Researcher: The target is a bacterial CdiA-CT RNase A domain-containing protein.

Target sequence: MRMRNKAAALAALLSATVLTAHAVEPCANLVTVQMSAIPEMNADSGGHLAAHVPGVRPPPGFSQYGRTLFWDAQAWREAFDRLSRQPNPLYCPEPAANGSEAARTLQWQYFARQCTAADGNGMCTAGHDIQVNAVQIVMRRINNRWVVYTAYPTPN

Starting nanobody, numbered sequentially like the target: QLQLVESGGGLVQAGGSMRLSCAASGTITDYMMGWHRQAPGKQRELVARIRESLTIYDDSVKGRFTISRDNTKNTVYLQMNSLKVEDTAVYYCAARKRPSWGSYRTSADYWGQGTQVTVSS

Structure prediction before any mutation:
């Protein structure tokens, strides 16, 4: 992914002296958020996005059972990309304590998958389709980095 | 490979009605089917989707357009009523297979060639 921060490369030399300057970026622009938005990599960042993405094993202590799951990877990508197109972006402020959260509910119409059965790994094995009109996206500061903590489609 | 062929487009006066059809080369029961449109100089945009009995409409067509399907004919329809000049576009049929529960990967999208709808004032 190409970062549009030629000023950031120059600012890296200057930011050795200005640690607090103009640091607030939309959450969607942060590399740590972008990397944690990849469902297979999310648990390594401390999130549980996989509990809402069929076919990706949720981390220990989470299950897809009883949850509303994204239709597929494209549905999650469209929801995540919609976050960056908001006229009032979701900001991930600095400094922030670990455990801080930033969240947004976006209007978003799609189909989703309601899980009604799961295997011993918490991976969904049965369910039915539903219509949804929103997506909840939650960011959390974990190990001094903002990451996608969870996201899920919601019927309302 | 699923092939999709749209038909039914043409010239219609504003306020009129038109029905588009999308014939599929195979069974569509396990697919999310949809219609998209692209007006000159604009990006392709969603018009409607159908999955089983569930339907989604773009706000600009809600109440005027109806998506439906006939699985025995492997055909999807778009009934367009109260047509406006701004509905002028190339209309595309699209299909995406419902993924298995064991995979999050997006199934391949299949697209028709498009059919022109022109709404004259």
């Amino acid at each position: 992914m190409r970062m549009r921060n030629k000023a950031a490369a120059l600012a890296a030399l200057l930011s050795a002296t200005v640690l607090t300057a103009h640091a607030v970026e939309p959450c969607a622009n942060l590399v740590t958020v972008q990397m944690s938005a990849i469902p297979e990599m999310n648990a390594d960042s401390g999130g549980h996005l996989a509990a809402h993405v069929p076919g990706v094993r949720p981390p220990p202590g989470f299950s897809q059972y009883g949850r509303t799951l994204f239709w597929d990877a494209q549905a999650w990508r469209e929801a995540f990309d919609r976050l960056s197109r908001q006229p009032n972006p979701l900001y991930c402020p600095e400094p922030a304590a670990n455990g801080s959260e930033a969240a947004r509910t976006l209007q978003w119409q799609y189909f989703a998958r309601q899980c009604t059965a799961a295997d011993g790994n918490g991976m969904c094995t049965a369910g039915h389709d539903i219509q949804v009109n929103a997506v909840q996206i939650v960011m959390r500061r974990i190990n001094n980095r903002w990451v996608v903590y969870t996201a899920y489609p919601t019927p309302n | 490979q699923l092939q999709l062929v749209e038909s039914g487009g043409g010239l219609v006066q504003a306020g009129g009605s038109m029905r588009l059809s999308c014939a599929a080369s195979g069974t569509i029961t396990d697919y999310m089917m949809g219609w998209h449109r692209q007006a000159p100089g604009k990006q392709r945009e969603l018009v409607a989707r159908i999955r089983e009995s569930l339907t989604i409409y773009d706000d600009s067509v809600k109440g005027r357009f109806t998506i439906s399907r006939d699985n025995t004919k492997n055909t999807v329809y778009l009934q367009m009523n109260s047509l406006k000049v701004e509905d002028t576009a190339v209309y595309y049929c699209a299909a995406r297979k419902r993924p298995s529960w064991g995979s999050y990967r997006t199934s391949a999208d299949y697209w028709g060639q498009g059919t022109q709808v022109t709404v004259s004032s």

Modeller: All structures and binding outcomes here are computational estimates, and none has been measured.

Researcher: The first mutant has p.Met32Leu in CDR1 and p.Ser100Trp in CDR3. The binder's Met32 rests on target Phe111, while its Ser100 only grazes target Arg113. Would these swaps improve the binder?

Modeller: Probably not; it looks far worse, so the starting design remains the incumbent. No reliable binding arrangement emerges. Branched leucine may fit against Phe111 less well than flexible methionine, or tryptophan may crowd the loop.

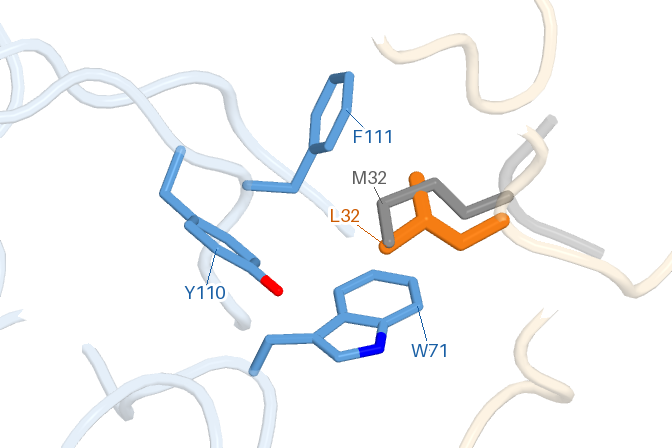
The p.Met32Leu swap, old side chain gray and new one orange, with target Trp71, Tyr110 and Phe111 in blue. The close-ups each come from a single predicted structure, whose polar contacts are dashed; some don't hold up in repeat predictions, and the text doesn't count them.

Researcher: In CDR2, Arg51 touches target Trp71 and Phe111 and forms a salt bridge with Asp129. Binder Ile56 sits against target Gln109, Tyr110, Phe111 and Gln131. Would p.Arg51Phe with p.Ile56Val be expected to raise or lower binding?

Modeller: Raise it, most likely, and this mutant becomes the incumbent. Phe51 keeps the aromatic neighbours without the salt bridge, and Val56 keeps isoleucine's partners. Framework Gln43 and Leu46 now reach target Arg85 and Gln109 respectively, while binder Tyr104 leaves target Glu40 and Val56. A phenyl ring may suit the aromatic patch better than arginine, though either swap could be responsible.

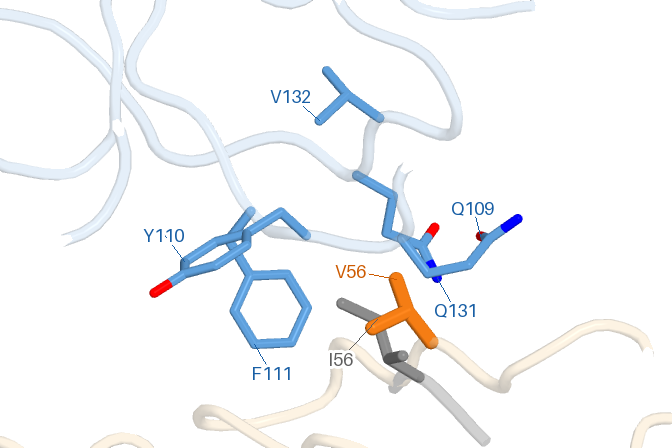
The p.Ile56Val swap beside target Gln109, Tyr110, Phe111 and Gln131.

Researcher: Binder Thr55 makes a backbone hydrogen bond to target Gln131. Is the p.Thr55Tyr mutant tighter or looser than the incumbent?

Modeller: Neither; predicted affinity is about the same, so threonine stays. Tyrosine makes the same bond to that target strand, and a backbone contact presumably depends little on the side chain.

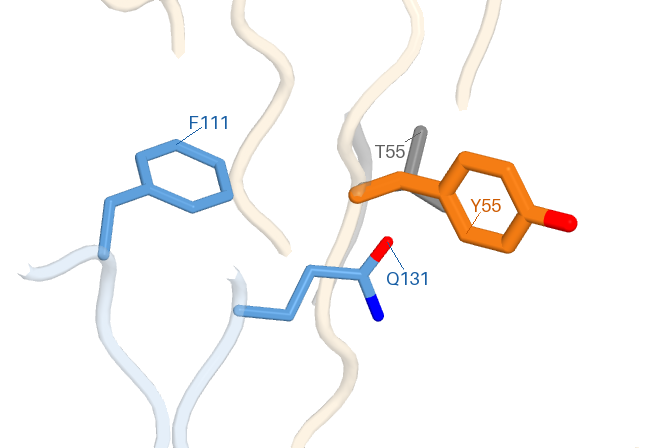
The p.Thr55Tyr swap with target Phe111 and Gln131.

Researcher: In CDR3, Trp101 lies against target Arg113 and the stretch from Cys124 to His128. Binder Tyr104 touches target Pro54, Gly55 and Asp72. Would p.Trp101Leu with p.Tyr104Arg compromise the binder's hold?

Modeller: Unlikely; the hold is predicted to tighten, and both swaps are carried forward. Leu101 contacts target Arg113, Cys124 and Ala126 and makes a backbone-to-backbone hydrogen bond with Gly55. Binder Arg104 also bonds to that glycine's backbone. Shedding bulky rings may let the loops settle together, but the two effects cannot be separated.

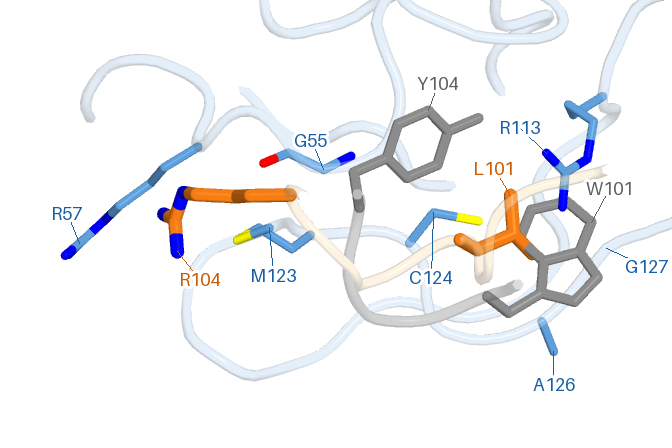
The p.Trp101Leu and p.Tyr104Arg swaps with target Gly55, Arg113, Cys124 and Ala126.

Researcher: Binder Arg96 forms salt bridges with target Asp72 and Glu78 and a hydrogen bond with Tyr110. Binder Arg98 pairs with target Asp129 and lies against Trp71 and Arg113. Would p.Arg96Trp with p.Arg98Pro make the binder better?

Modeller: Probably not; it looks much worse and is dropped. No credible complex is predicted. Neither replacement can pair with the target's acidic groups, and proline may also distort CDR3.

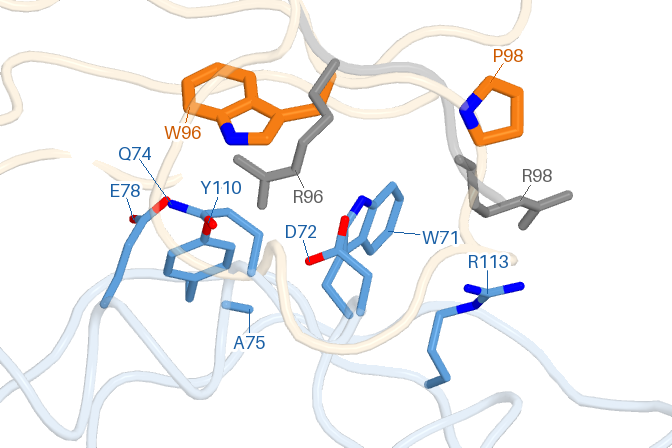
The p.Arg96Trp and p.Arg98Pro swaps laid onto the incumbent's pose, with target Trp71, Asp72, Glu78 and Arg113.

Researcher: Binder Gly102 just brushes target Gly55, Met123 and Cys124. Should p.Gly102Tyr raise or lower binding?

Modeller: Lower it, by the prediction, so glycine stays. The tyrosine reaches target Thr125, but binder Arg98 loses its packing against target Asp129. Making room for a large ring may shift the loop at a cost the new contact does not repay.

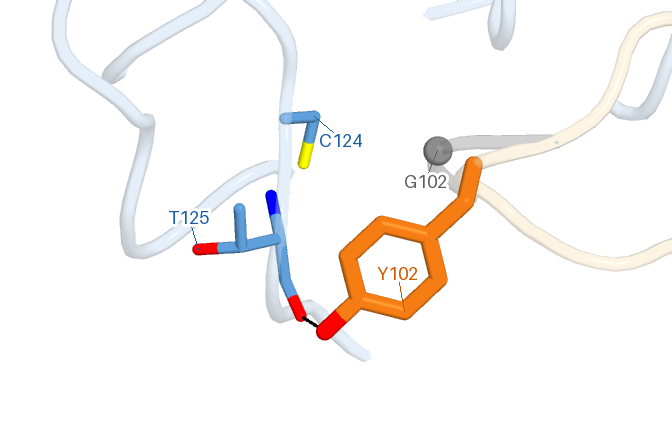
The p.Gly102Tyr swap beside target Cys124 and Thr125.

Researcher: Binder Arg104 touches target Gly55 and hydrogen-bonds to its backbone. Does p.Arg104Gly give a tighter or a looser binder?

Modeller: Neither; modelled affinity roughly matches that of the incumbent, which is retained. Glycine loses the bond and only skims target Pro54, Gly55 and Ala73, suggesting that the arginine side chain contributes little.

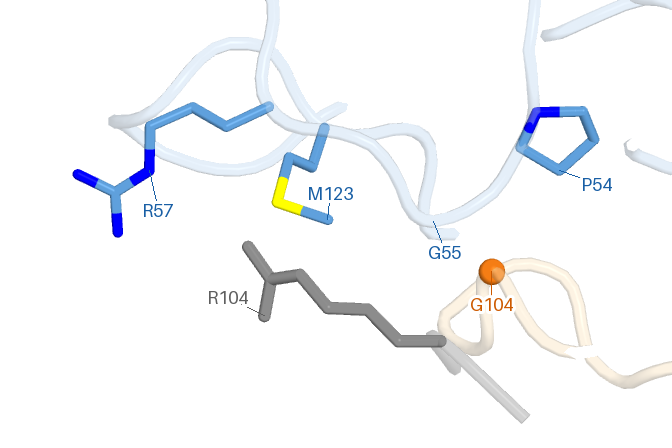
The p.Arg104Gly swap with target Pro54, Gly55 and Arg57.

Researcher: Binder Val56 nestles among target Gln109, Tyr110, Phe111 and Gln131, while binder Gly102 makes only glancing contact. Would p.Val56Asn with p.Gly102Tyr compromise the hold?

Modeller: Yes, the predicted loss is large, and neither swap is kept. Asn56 retains only target Phe111, and the binder's Tyr102 finds no steady partner. The tyrosine alone cost less, so putting a polar amide at a hydrophobic contact probably adds to the damage.

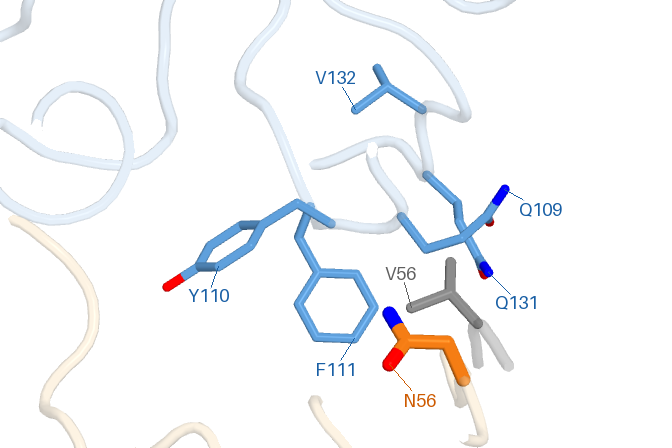
The p.Val56Asn swap among target Gln109, Tyr110, Phe111 and Gln131.

Researcher: Binder Tyr57 scarcely reaches target Gln109, and binder Gly102 skims target Gly55, Met123 and Cys124. Would p.Tyr57Thr with p.Gly102Thr be an improvement?

Modeller: Probably not; predicted binding looks unchanged, and the incumbent stands. Both threonines make the same faint contacts as before. Position 102 seems to accept a small side chain more readily than tyrosine.

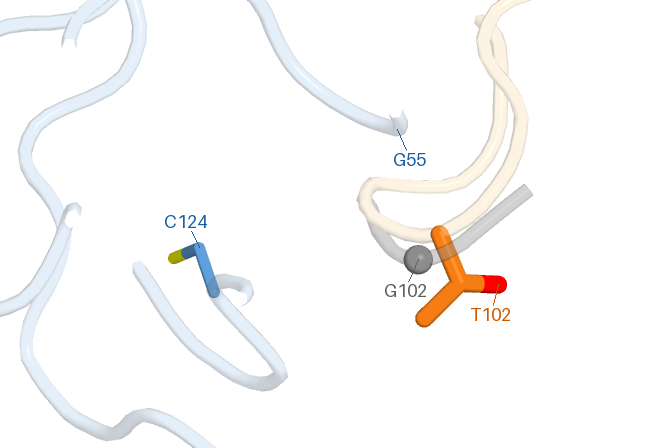
The p.Gly102Thr swap near target Gly55 and Cys124.

Researcher: Binder Arg96 engages target Asp72, Gln74, Glu78 and Tyr110, and binder Arg104 bonds to target Gly55. Would p.Arg96Phe with p.Arg104Lys raise or lower binding?

Modeller: Lower it sharply, according to the prediction, so both are discarded. The mutant cannot be placed on the target with confidence. Since position 104 tolerated even glycine, the likelier cause is the loss of Arg96's salt bridges and hydrogen bond, which phenylalanine cannot make.

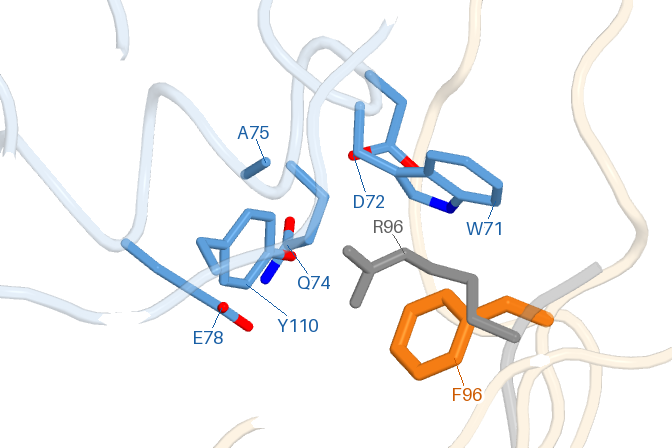
The p.Arg96Phe swap with target Asp72, Gln74, Glu78 and Tyr110.

Researcher: Ser107 in CDR3 has no consistent contact with the target. Is the p.Ser107Arg mutant tighter or looser?

Modeller: Neither; computed affinity is about level, and serine stays. The arginine finds no lasting partner either, so extra positive charge seems of little use here.

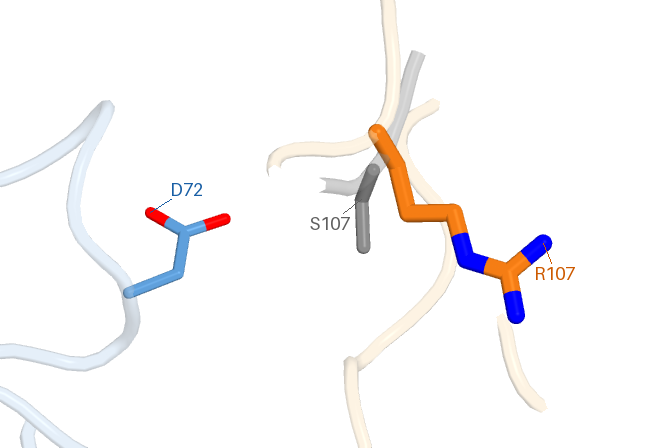
The p.Ser107Arg swap with target Asp72.

Researcher: Arg49 in CDR2 forms a salt bridge with target Glu78, bonds to the backbone of Gln109 and lies against Tyr110 and Phe111. Would p.Arg49Trp weaken the hold?

Modeller: Yes, it is expected to weaken it greatly, so arginine stays. Tryptophan still touches both rings but loses the polar links, and binder Arg96 loses its salt bridge to target Asp72. Packing alone appears insufficient here, and the bulkier side chain may disturb neighbouring contacts.

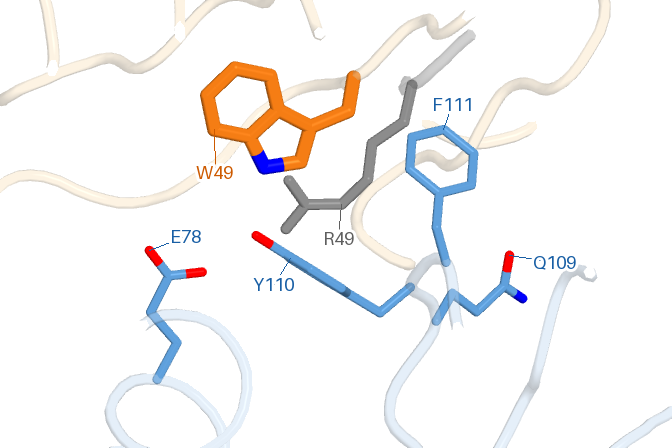
The p.Arg49Trp swap beside target Glu78, Gln109, Tyr110 and Phe111.

Researcher: Binder Tyr57 grazes target Gln109, and binder Arg104 bonds to target Gly55. Would p.Tyr57Leu with p.Arg104Asn make the binder better?

Modeller: Probably not; it looks much the same, and neither is adopted. Leu57 remains peripheral, while Asn104 touches target Gly55 and hydrogen-bonds to Glu40 instead. Both binder positions again appear tolerant.

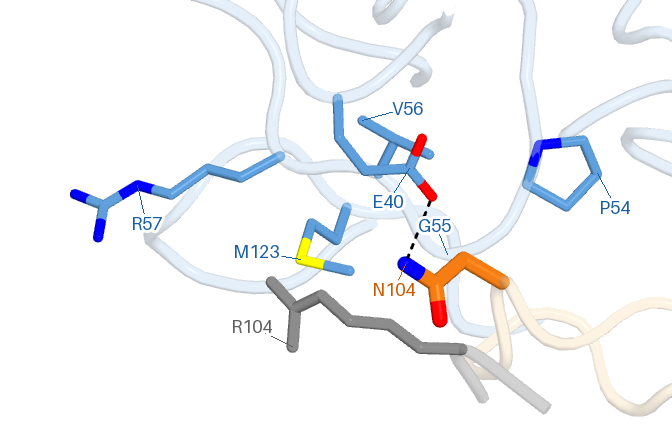
The p.Arg104Asn swap with target Glu40, Pro54 and Gly55.

Researcher: Pro99 in CDR3 rests on target Asp72 and makes a backbone hydrogen bond to Arg113. Would p.Pro99Leu be expected to raise or lower binding?

Modeller: Raise it, most likely, making this the new incumbent. Leu99 keeps the backbone bond but gives up the Asp72 contact, while binder Leu101 gains target Pro54. Leucine's own contacts do not explain the gain; perhaps releasing proline's backbone constraint lets the loop sit better.

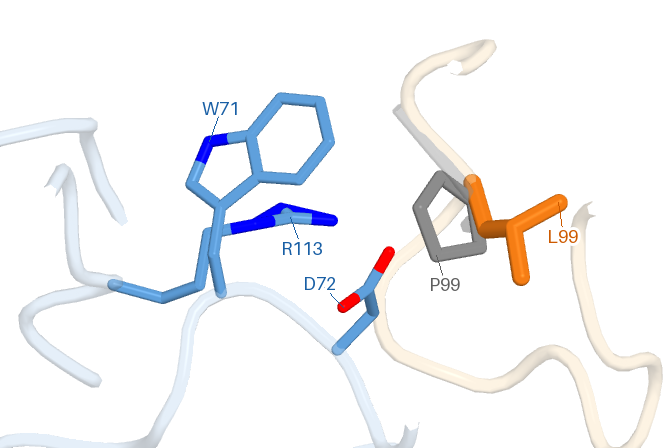
The p.Pro99Leu swap near target Trp71, Asp72 and Arg113.

Researcher: The binder's Arg49 and Arg98 pair with target Glu78 and Asp129 respectively, and both lean on aromatic rings. Is a mutant with p.Arg49Gly and p.Arg98Gly tighter or looser?

Modeller: Far looser in the prediction, and it is set aside. No dependable complex emerges. Glycine removes charge and packing at both sites and may make the loops floppier, though Arg98's share of the loss is unknown.

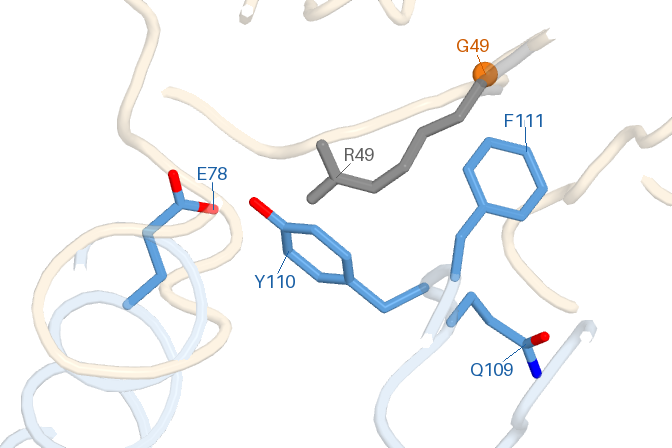
The p.Arg49Gly swap laid onto the incumbent's pose, with target Glu78, Tyr110 and Phe111.

Researcher: Binder Leu99 meets target Arg113 through a backbone hydrogen bond. Would p.Leu99Trp compromise the hold?

Modeller: Yes, the modelled hold weakens, so leucine stays. Tryptophan keeps that bond and adds contacts with target Pro54 and Gly55, and binder Arg105 gains a salt bridge to target Glu40. However, binder Leu101 loses its backbone bond to target Gly55, suggesting that the large ring disrupts the pairing of the loops.

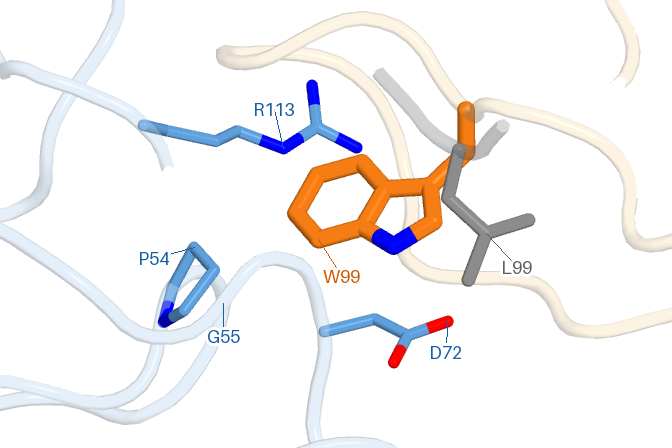
The p.Leu99Trp swap with target Pro54, Gly55 and Arg113.

Researcher: Binder Asp58 lightly touches target Gln109, and binder Arg104 now only brushes target Gly55. Would p.Asp58Ala with p.Arg104Phe improve the binder?

Modeller: Probably not; it looks far worse and is rejected. The prediction gives no trustworthy placement, which such faint contacts do not explain. Asp58 might support the binder's own structure, or phenylalanine might reposition CDR3.

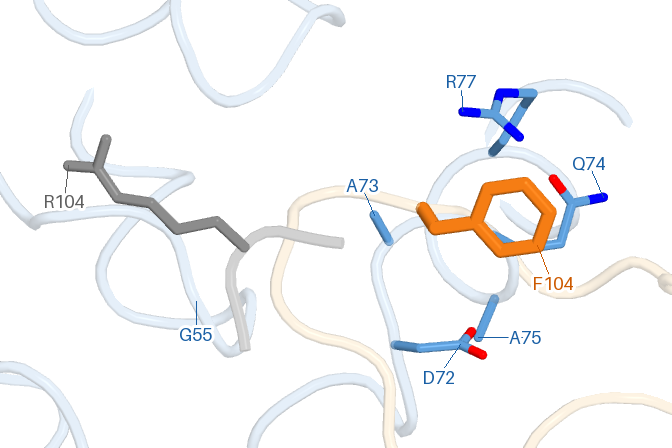
The p.Arg104Phe swap laid onto the incumbent's pose, with target Gly55, Asp72 and Ala73.

Researcher: Which design comes out best overall?

Modeller: The one carrying p.Arg51Phe, p.Ile56Val, p.Pro99Leu, p.Trp101Leu and p.Tyr104Arg, which is predicted to bind far better than the starting nanobody.

Its sequence: QLQLVESGGGLVQAGGSMRLSCAASGTITDYMMGWHRQAPGKQRELVARIFESLTVYDDSVKGRFTISRDNTKNTVYLQMNSLKVEDTAVYYCAARKRLSLGSRRTSADYWGQGTQVTVSS

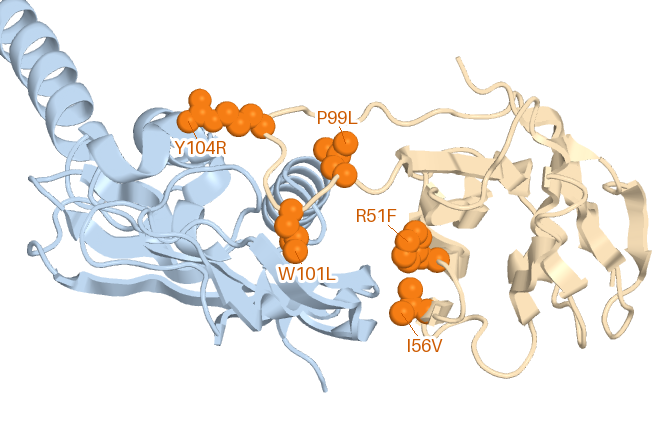
The final complex, target pale blue and binder pale orange, with side chains changed from the start as orange spheres.

Researcher: What does this target want from a binder?

Modeller: The predictions favor hydrophobic cover for the target's Trp71, Tyr110 and Phe111, supplied by binder Met32, Phe51, Leu54 and Val56. Around that patch they favor arginines: binder Arg49 pairs with target Glu78, binder Arg96 with target Asp72 and Glu78, and binder Arg98 with target Asp129. Arginine probably suits these sites because it can pack against neighbours while its charged tip reaches an acid. The evidence is clearest for Arg49, the only one of them swapped alone.

In CDR3, the predictions favor leucines at 99 and 101, with backbone bonds to target Arg113 and Gly55, and a small residue at 102. Binder positions 55, 57, 104 and 107 accept some changes without benefit. They argue against removing the salt-bridging arginines, placing large rings at 99 or 102 and, probably, making 56 polar. Swaps at binder Met32, Ser100 and Asp58, and phenylalanine at 104, also call for caution, although each fared badly only as part of a pair.